User: The target is a DUF5606 domain-containing protein from Bacteroidota, and the binder is a nanobody.

Target sequence: MDLSGVLAVSGKPGLYKMVAQNKNGLIVEEMMGDKRFPVYSTHQISALEEISIYTYEEDVPLVEVFEKMHKVLNGELAMSPKSSKNELMSFFEKVLPYYHQEQVYPSDVKKVIQWYNLFHKQGLLKFDDKKEEESPVEAKTDTGEDISEK

Starting nanobody: QVQLVESGGGLVQAGGSLRLSCAASGRSASTLTMGWFRRAPGKEREFVATIFWSIDVTFYTDSVKGRFTISRDHAKNTVSLQMNSLRPEDTAVYYCAAAFPLGSPMTEKNVAYWGQGTRVTVSA

Predicted complex (target, then binder):
């Protein structure tokens, strides 16, 4: 899974890709569509590649959080981000048992769940070794090409 | 706990240049979004600039665009502000700021850590 160039924009739903930067601002494009618009200096963005979740031990990069969520959910969609605080935080504790309870807020967990579900619906949650270890489709057997599938 | 230490302030004539530096230290300092705020005499603290290191994107308040350049040395957790074509109205205490990147805007209320500030005085 690759988070390069994936952005969240304050006050806007969903996720975006950086397209260009010009003198008037940053141009972003919706990941679920083709609409583009500028983002100006008074709006904050979050680059998902830069995000790590605080724990009492080591911080966990967001891509690893998504992998852990995928395993806990047995590959399914997560709950609605509009679920109760107790449901959100109880779920998140299963994903990251040592998450830093004073630094990770319900609103943060809500965002992480929203992003997980977005990536899930787009088929972008690919953590399976089959994807990386199997360069061709599964039907082809060249000598040495399928060693990682054994 | 993260600590931010600014340096590079001073007195300069209008039209001159200064370079501010801020070093971040402490647990998880490398994961914070960093930027600069300033407080002019008799005014509220205002946003100046921020940088997103993974995508090399910068934002500036309108009054400094084209004159100020923010940069980050990610390996050293150091952010710098190159201030060119300085004007008397740029006179302020400049503060290094750090915020958690997870969905929080870089605003005064959402800044997690502040530096002590470094004074910049631009004489006419």
């Amino acid at each position: 899974m690759d988070l390069s160039g994936v952005l969240a924009v304050s006050g806007k739903p969903g996720l975006y890709k950086m397209v260009a930067q010009n003198k008037n601002g940053l141009i972003v494009e919706e990941m679920m569509g083709d609409k583009r618009f500028p983002v100006y200096s008074t709006h904050q963005i979050s680059a998902l590649e830069e995000i790590s979740i605080y724990t009492y031990e080591e911080d966990v990069p967001l891509v690893e959080v998504f992998e852990k969520m995928h395993k806990v959910l047995n590959g399914e969609l997560a709950m609605s981000p509009k679920s109760s605080k107790n449901e959100l935080m109880s779920f998140f504790e299963k994903v990251l048992p040592y998450y830093h309870q004073e630094q990770v807020y319900p609103s943060d967990v809500k965002k992480v769940i929203q992003w997980y579900n977005l990536f899930h619906k787009q088929g972008l949650l690919k953590f399976d070794d089959k994807k990386e270890e199997e360069s061709p489709v599964e039907a082809k057997t060249d000598t040495g090409e399928d060693i990682s599938e054994k | 706990q993260v600590q931010l230490v600014e340096s590079g302030g001073g007195l300069v004539q209008a039209g001159g240049s200064l370079r501010l530096s801020c070093a971040a230290s402490g647990r998880s300092a490398s994961t914070l979004t960093m930027g600069w705020f300033r407080r002019a005499p008799g005014k509220e603290r205002e946003f100046v600039a921020t940088i997103f290191w993974s995508i090399d994107v910068t934002f500036y308040t309108d009054s400094v665009k084209g004159r100020f350049t923010i940069s980050r040395d990610h390996a050293k957790n150091t952010v710098s502000l190159q201030m060119n074509s300085l004007r008397p109205e740029d006179t302020a205490v400049y503060y290094c700021a750090a915020a958690f990147p997870l969905g929080s805007p870089m605003t005064e209320k959402n800044v997690a850590y502040w530096g002590q500030g470094t004074r910049v005085t631009v004489s006419a």

What is the site like?

Advisor: It centres on target residues Y40 to D59, where the hydrophobic I45, I51 and Y54 lie among polar and acidic residues such as Q44, E49 and E50. Strand residues M18 and L26 and helix residues D108 and W115 also contribute. All structures and binding effects here are computed, not measured. Numbering is sequential along each chain and follows no antibody scheme.

User: What does T33N, in the binder's CDR1, do in the first round?

Advisor: It is predicted to bind worse than the start, so T33 stays. Threonine only grazes target E50. The asparagine variant cannot be placed reliably on the target, which leaves the cause unclear.

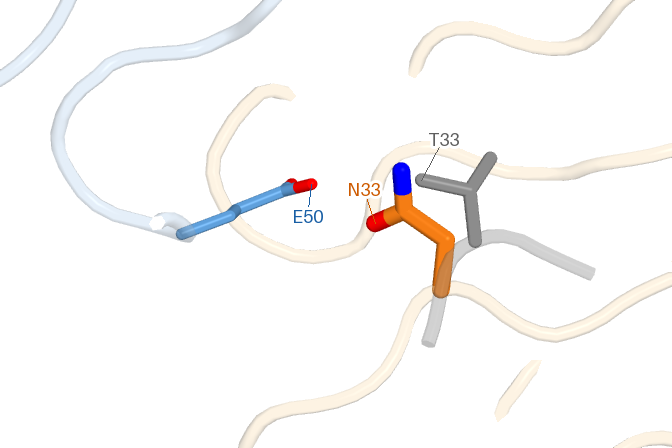
Binder change T33N beside target E50, with the old side chain gray, the new one orange and target residues blue. Each close-up shows one of several predicted models, with close polar atoms joined by dashes; the description keeps to bonds found in a majority of the models.

User: What about S54F/L102F, in CDR2 and CDR3?

Advisor: Predicted binding is far worse, and neither change is kept. Binder S54 lies against target E49 and hydrogen bonds to E50, while binder L102 nestles among target I51, D108 and W115. The variant has no dependable pose. Phenylalanine may be too bulky at either spot, but the two effects cannot be separated.

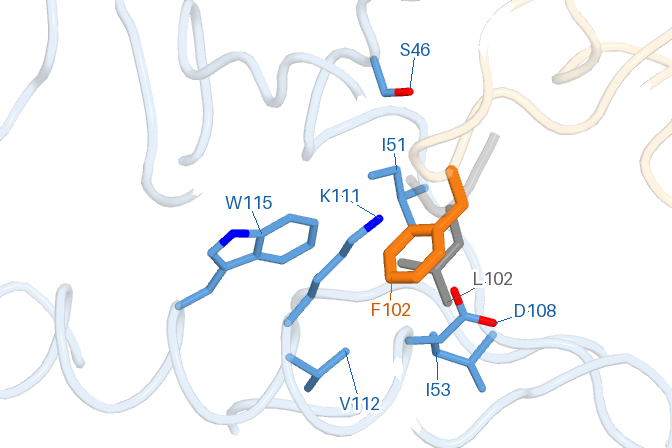
Binder change L102F among target I51, D108, K111, V112 and W115.

User: And S54R/F59A, both in CDR2?

Advisor: This pair is also predicted to bind far worse and is dropped. It replaces the small serine bonded to target E50 and removes the ring resting on target V39, Y40, S41 and I45. Either loss could matter, and there is no trustworthy structure to decide between them.

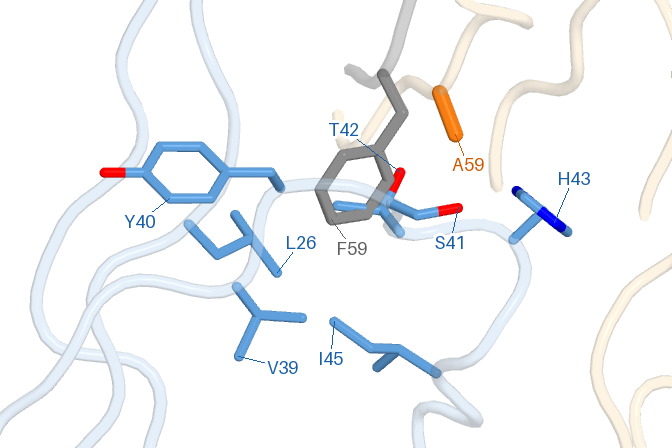
Binder change F59A near target L26, V39, Y40, S41 and I45.

User: How does W53R in CDR2 fare?

Advisor: It is predicted to bind far worse, leaving the start as the best design so far. Binder W53 leans on target E50 and hydrogen bonds to it through the backbone. Arginine might seem a natural partner for glutamate, yet its variant has no convincing placement. Opposite charge apparently cannot replace the broad aromatic ring.

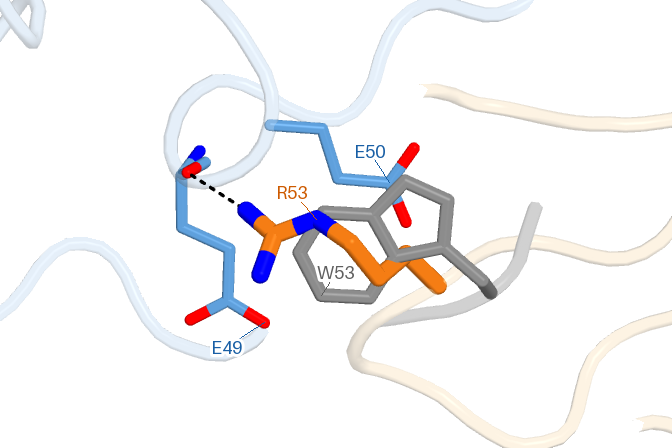
Binder change W53R beside target E49 and E50.

User: What happens with M106S in CDR3?

Advisor: It is predicted to bind better and becomes the best design so far. Binder M106 had a backbone hydrogen bond to target Q44, whereas serine holds no lasting contact. The pose shifts: binder R27 gains a salt bridge to target E58, and binder T33 a hydrogen bond to target E50. Hydrogen bonds from binder R27, S28 and P101 to target E57, D59 and S46, respectively, disappear. The benefit may come from this overall resettling.

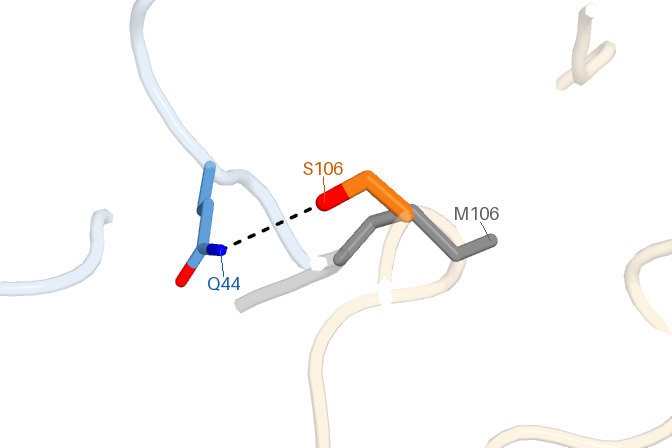
Binder change M106S next to target Q44.

User: What does D56G in CDR2 do to that design?

Advisor: Predicted binding gets worse, so D56 remains. Aspartate only brushes target Q21, and glycine has no stable partner. Elsewhere, binder R27 trades its salt bridge for a bond to the target E57 backbone, binder W53 loses contact with target E49, and binder L102 gains a backbone bond to target S46. Glycine's flexibility may unsettle the loop.

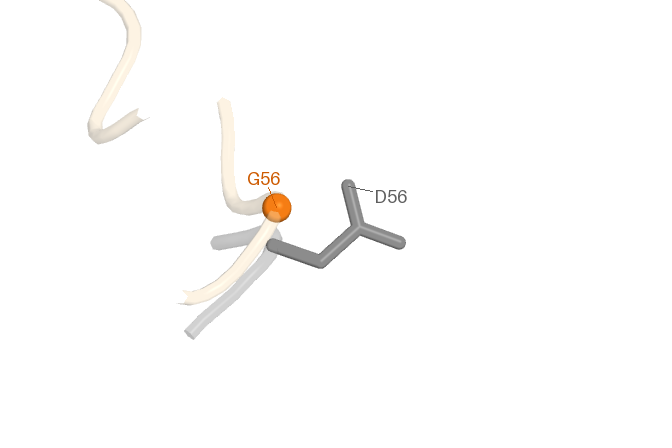
Binder change D56G, with no target residue close enough to draw.

User: And S106Q in CDR3?

Advisor: This variant is predicted to bind better and is carried forward. Where serine had no steady partner, glutamine lies along target Q44 and hydrogen bonds to the backbone of target S41, H43 and I45. Its amide can both donate and accept hydrogen bonds, which probably suits this accessible main chain. The gain comes despite losing the salt bridge between binder R27 and target E58.

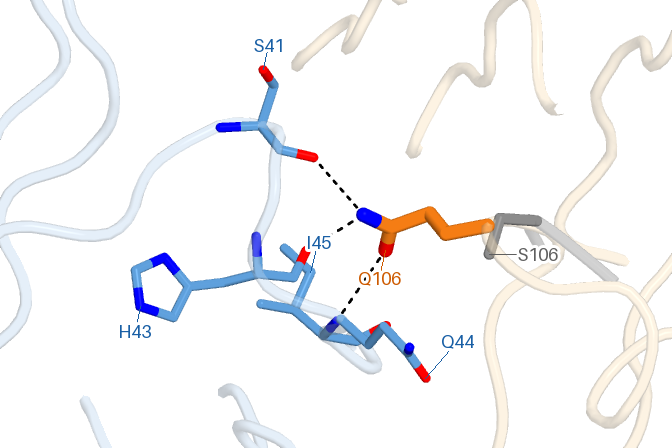
Binder change S106Q with target S41, H43, Q44 and I45.

User: What about P101S in the same loop?

Advisor: Predicted binding is about the same, and proline stays. Binder P101 skims target I51 and S52; serine does likewise and also brushes Y54. The rigid proline ring seems dispensable here.

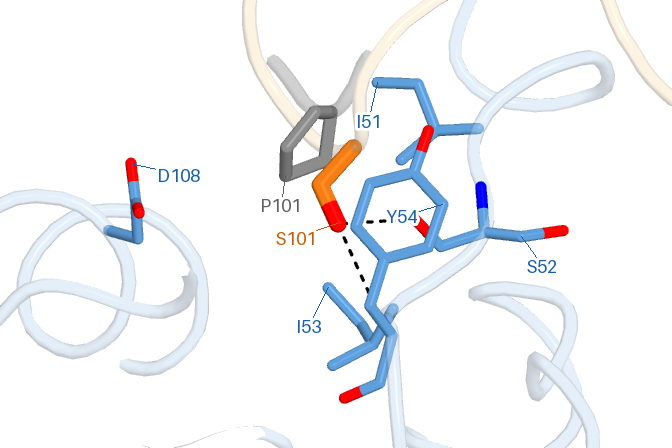
Binder change P101S near target I51, S52 and Y54.

User: How does D56T/F100Y, spanning CDR2 and CDR3, compare?

Advisor: It is predicted to bind about as well as the best design so far and is not adopted. Threonine, like aspartate, just reaches target Q21. Tyrosine preserves the ring contact of binder F100 with target Y54 and adds one with target Q103, without a net benefit for the pair.

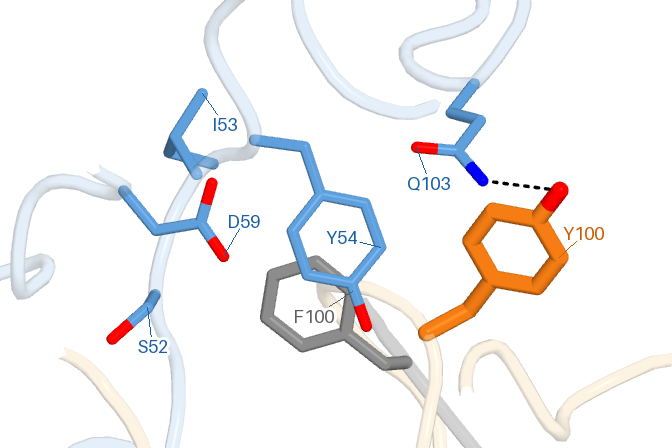
Binder change F100Y near target Y54 and Q103.

User: What comes of F59N in CDR2?

Advisor: The variant is predicted to bind far worse, so F59 is retained. The ring covered target Y40, S41 and I45. Asparagine contacts only S41, hydrogen bonding to its backbone, and binder Q106 loses its bonds to target S41 and I45. The ring probably provides hydrophobic contact while also supporting the neighbouring polar network.

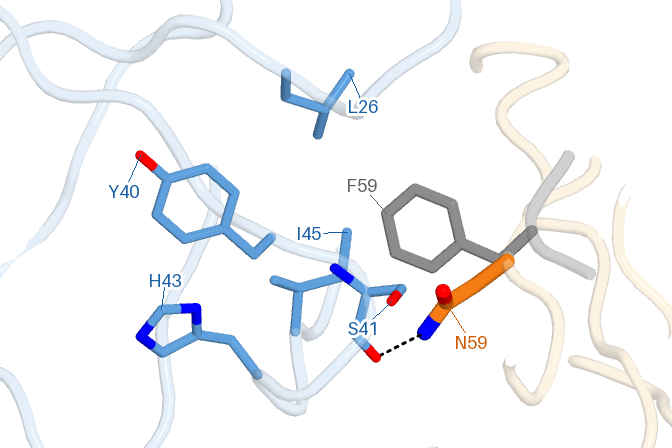
Binder change F59N with target Y40, S41 and I45.

User: And F52M, also in CDR2?

Advisor: Predicted binding is far worse here too, and F52 stays. Phenylalanine sits against target I45 and E50, while methionine meets I45 and S46. Being hydrophobic seems insufficient: a flexible chain may not fill the space as a flat ring does.

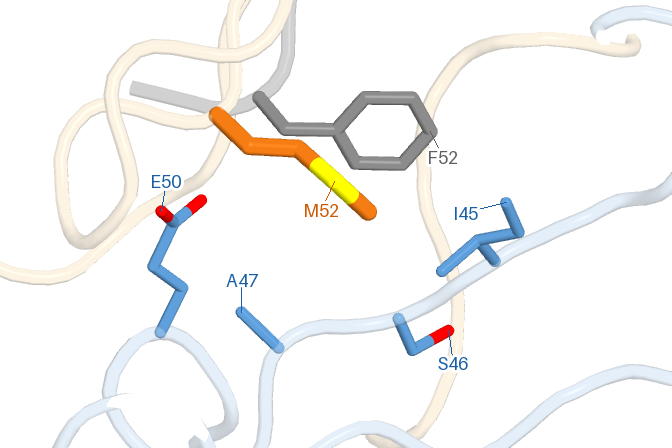
Binder change F52M among target I45, S46, A47 and E50.

User: What does T31R/Y113D, in CDR1 and CDR3, do?

Advisor: The pair is predicted to bind far better and becomes the best design so far. Binder T31 hardly reached target E50 and S52. Arginine hydrogen bonds to target S52 and the E49 backbone, and rests against P61. Meanwhile, binder Y113 had lain against target Y54, and aspartate makes no persistent contact. Arginine's reach and hydrogen bond donors offer a plausible explanation, but neither change appears alone, so the credit belongs to the pair.

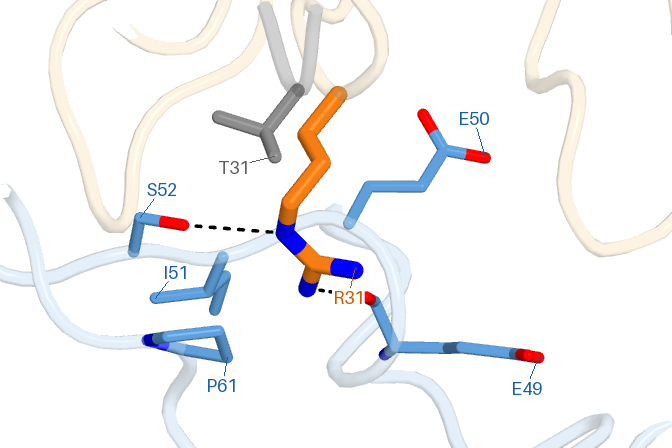
Binder change T31R with target E49, E50, S52 and P61.

User: How about S28K in CDR1?

Advisor: It is predicted to bind worse and is set aside. Serine hydrogen bonds to target D59, while lysine merely lies against it. A new contact between binder F59 and target L26 does not compensate. A short, well-placed hydroxyl seems more useful here than a positive charge.

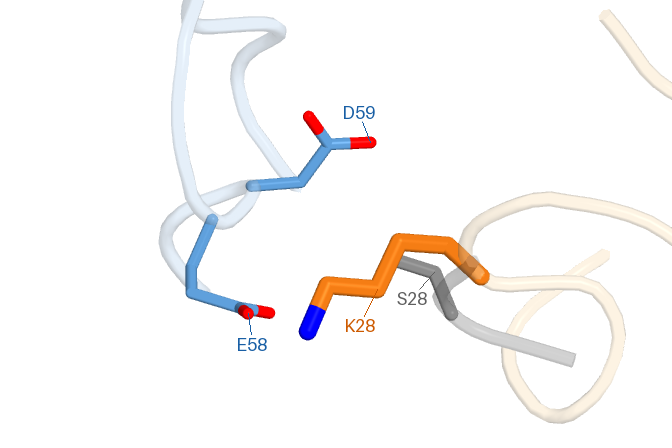
Binder change S28K beside target E58 and D59.

User: And T107D in CDR3?

Advisor: Predicted binding is essentially unchanged, so T107 remains. Aspartate touches target Q44 more lightly than threonine does, and binder N110 loses its hydrogen bond to that residue. In exchange, binder S104 meets target Q44, binder F59 meets target L26, and binder W53 adds a hydrogen bond to target E50. These shifts may cancel out.

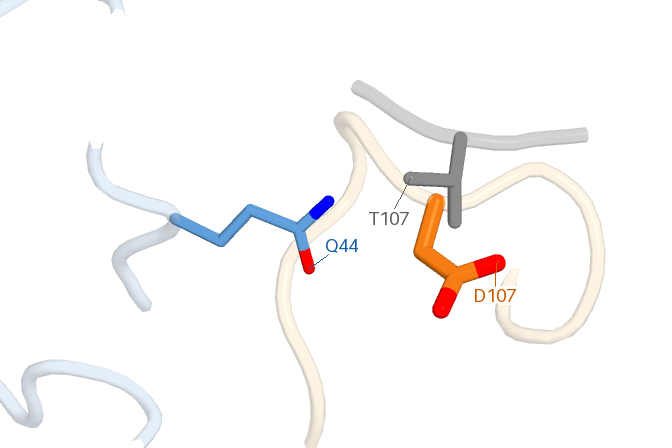
Binder change T107D next to target Q44.

User: What happens with D56N in CDR2?

Advisor: It is predicted to bind about equally well, and D56 is kept. Both side chains only graze target Q21. Together with the threonine and glycine rounds, this suggests that having a side chain here matters more than its charge.

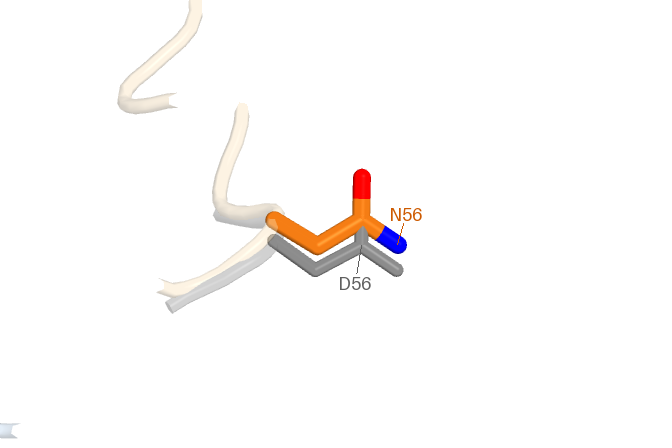
Binder change D56N, with no target residue near enough to show.

User: What about A99L/Q106T in CDR3?

Advisor: Far worse binding is predicted, and both changes are dropped. Binder A99 lightly touched target Y54, while binder Q106 bonded to the backbone of target S41, H43 and I45. No reliable pose emerges for the variant. Threonine is probably too short to make those bonds, but crowding by leucine could also be responsible.

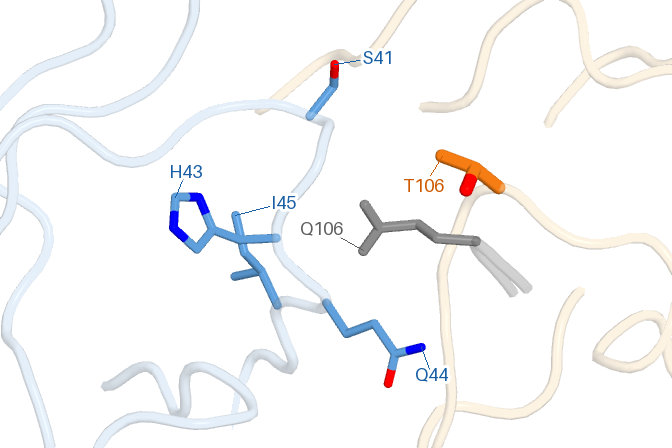
Binder change Q106T with target S41, H43, Q44 and I45.

User: How does I51K in CDR2 do?

Advisor: Predicted binding stays level, and the change is not taken up. Binder I51 scarcely meets target E50, and lysine finds no regular partner, although binder W53 gains a hydrogen bond to that glutamate. The position appears peripheral to the interface.

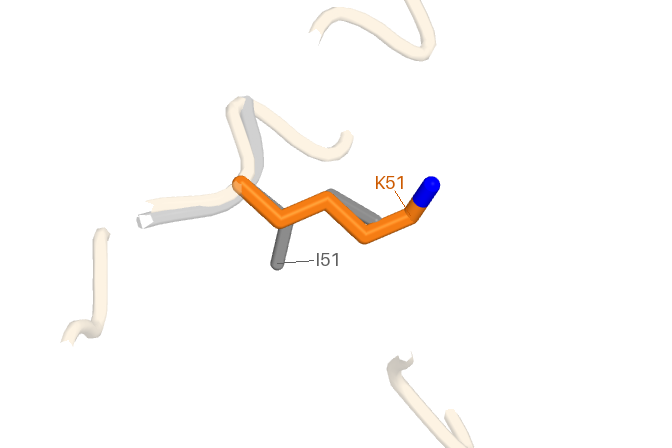
Binder change I51K, with no target residue within drawing distance.

User: And F59E in CDR2?

Advisor: It is predicted to bind far worse, so phenylalanine stays. Glutamate exchanges the ring's contacts with target Y40, S41 and I45 for hydrogen bonds to S41 and T42. Binder F52, W53 and V57 pick up contacts, but binder R31, Y60 and L102 lose hydrogen bonds to target E49, S41 and S46, respectively. As with asparagine, new polar bonds seem a poor substitute for the ring.

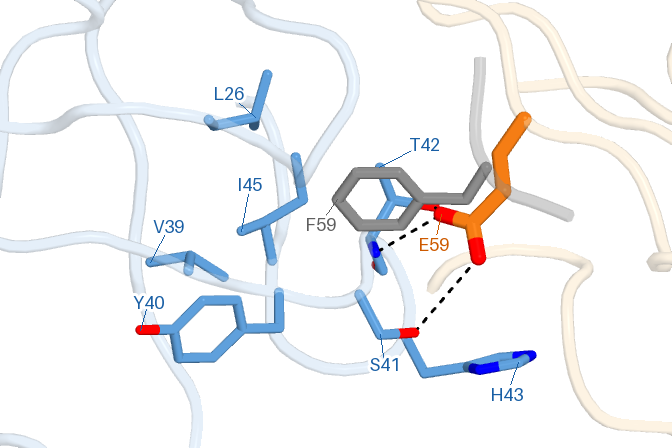
Binder change F59E near target Y40, S41, T42 and I45.

User: Which design ranks best overall?

Advisor: The one carrying T31R/M106Q/Y113D relative to the start. It is predicted to bind far better than the starting nanobody, and its interface is modelled with confidence.

Final sequence: QVQLVESGGGLVQAGGSLRLSCAASGRSASRLTMGWFRRAPGKEREFVATIFWSIDVTFYTDSVKGRFTISRDHAKNTVSLQMNSLRPEDTAVYYCAAAFPLGSPQTEKNVADWGQGTRVTVSA

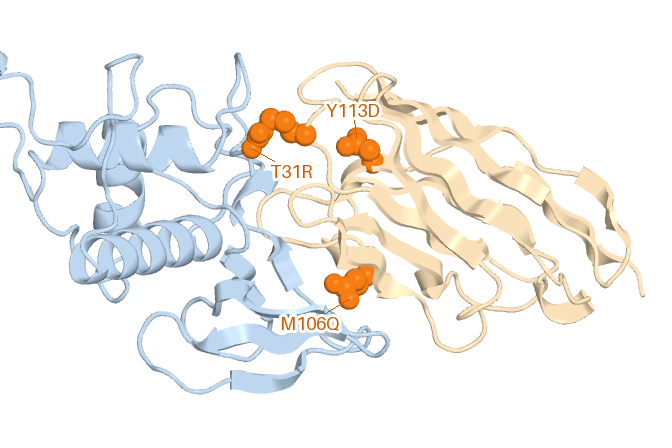
The whole final complex, with the target pale blue, the binder pale orange and the side chains of T31R/M106Q/Y113D as orange spheres.

User: So what does this target want from a binder?

Advisor: The predictions favor an aromatic core in CDR2, with binder F52 and F59 around target I45 and binder W53 against target E50. Binder S54 bonds to that glutamate and binder L102 fits between target I51 and W115, though the evidence for keeping these two comes only from paired changes.

Around the core, they favor polar side chains of suitable reach: glutamine at binder 106 for the target backbone from S41 to I45, and small hydroxyl residues at binder 28 and 33 for target D59 and E50. Binder R31, reaching target E49 and S52, is favored in combination with binder D113. Binder positions 51, 56, 101 and 107 tolerate some substitution without gain.

The predictions argue against replacing the CDR2 rings, especially with polar residues at binder 59, and against glycine at binder 56. Nor do they reward positive charge simply because the site is acidic: W53R and S28K are both predicted to bind worse, suggesting that shape and hydrogen bond geometry come first.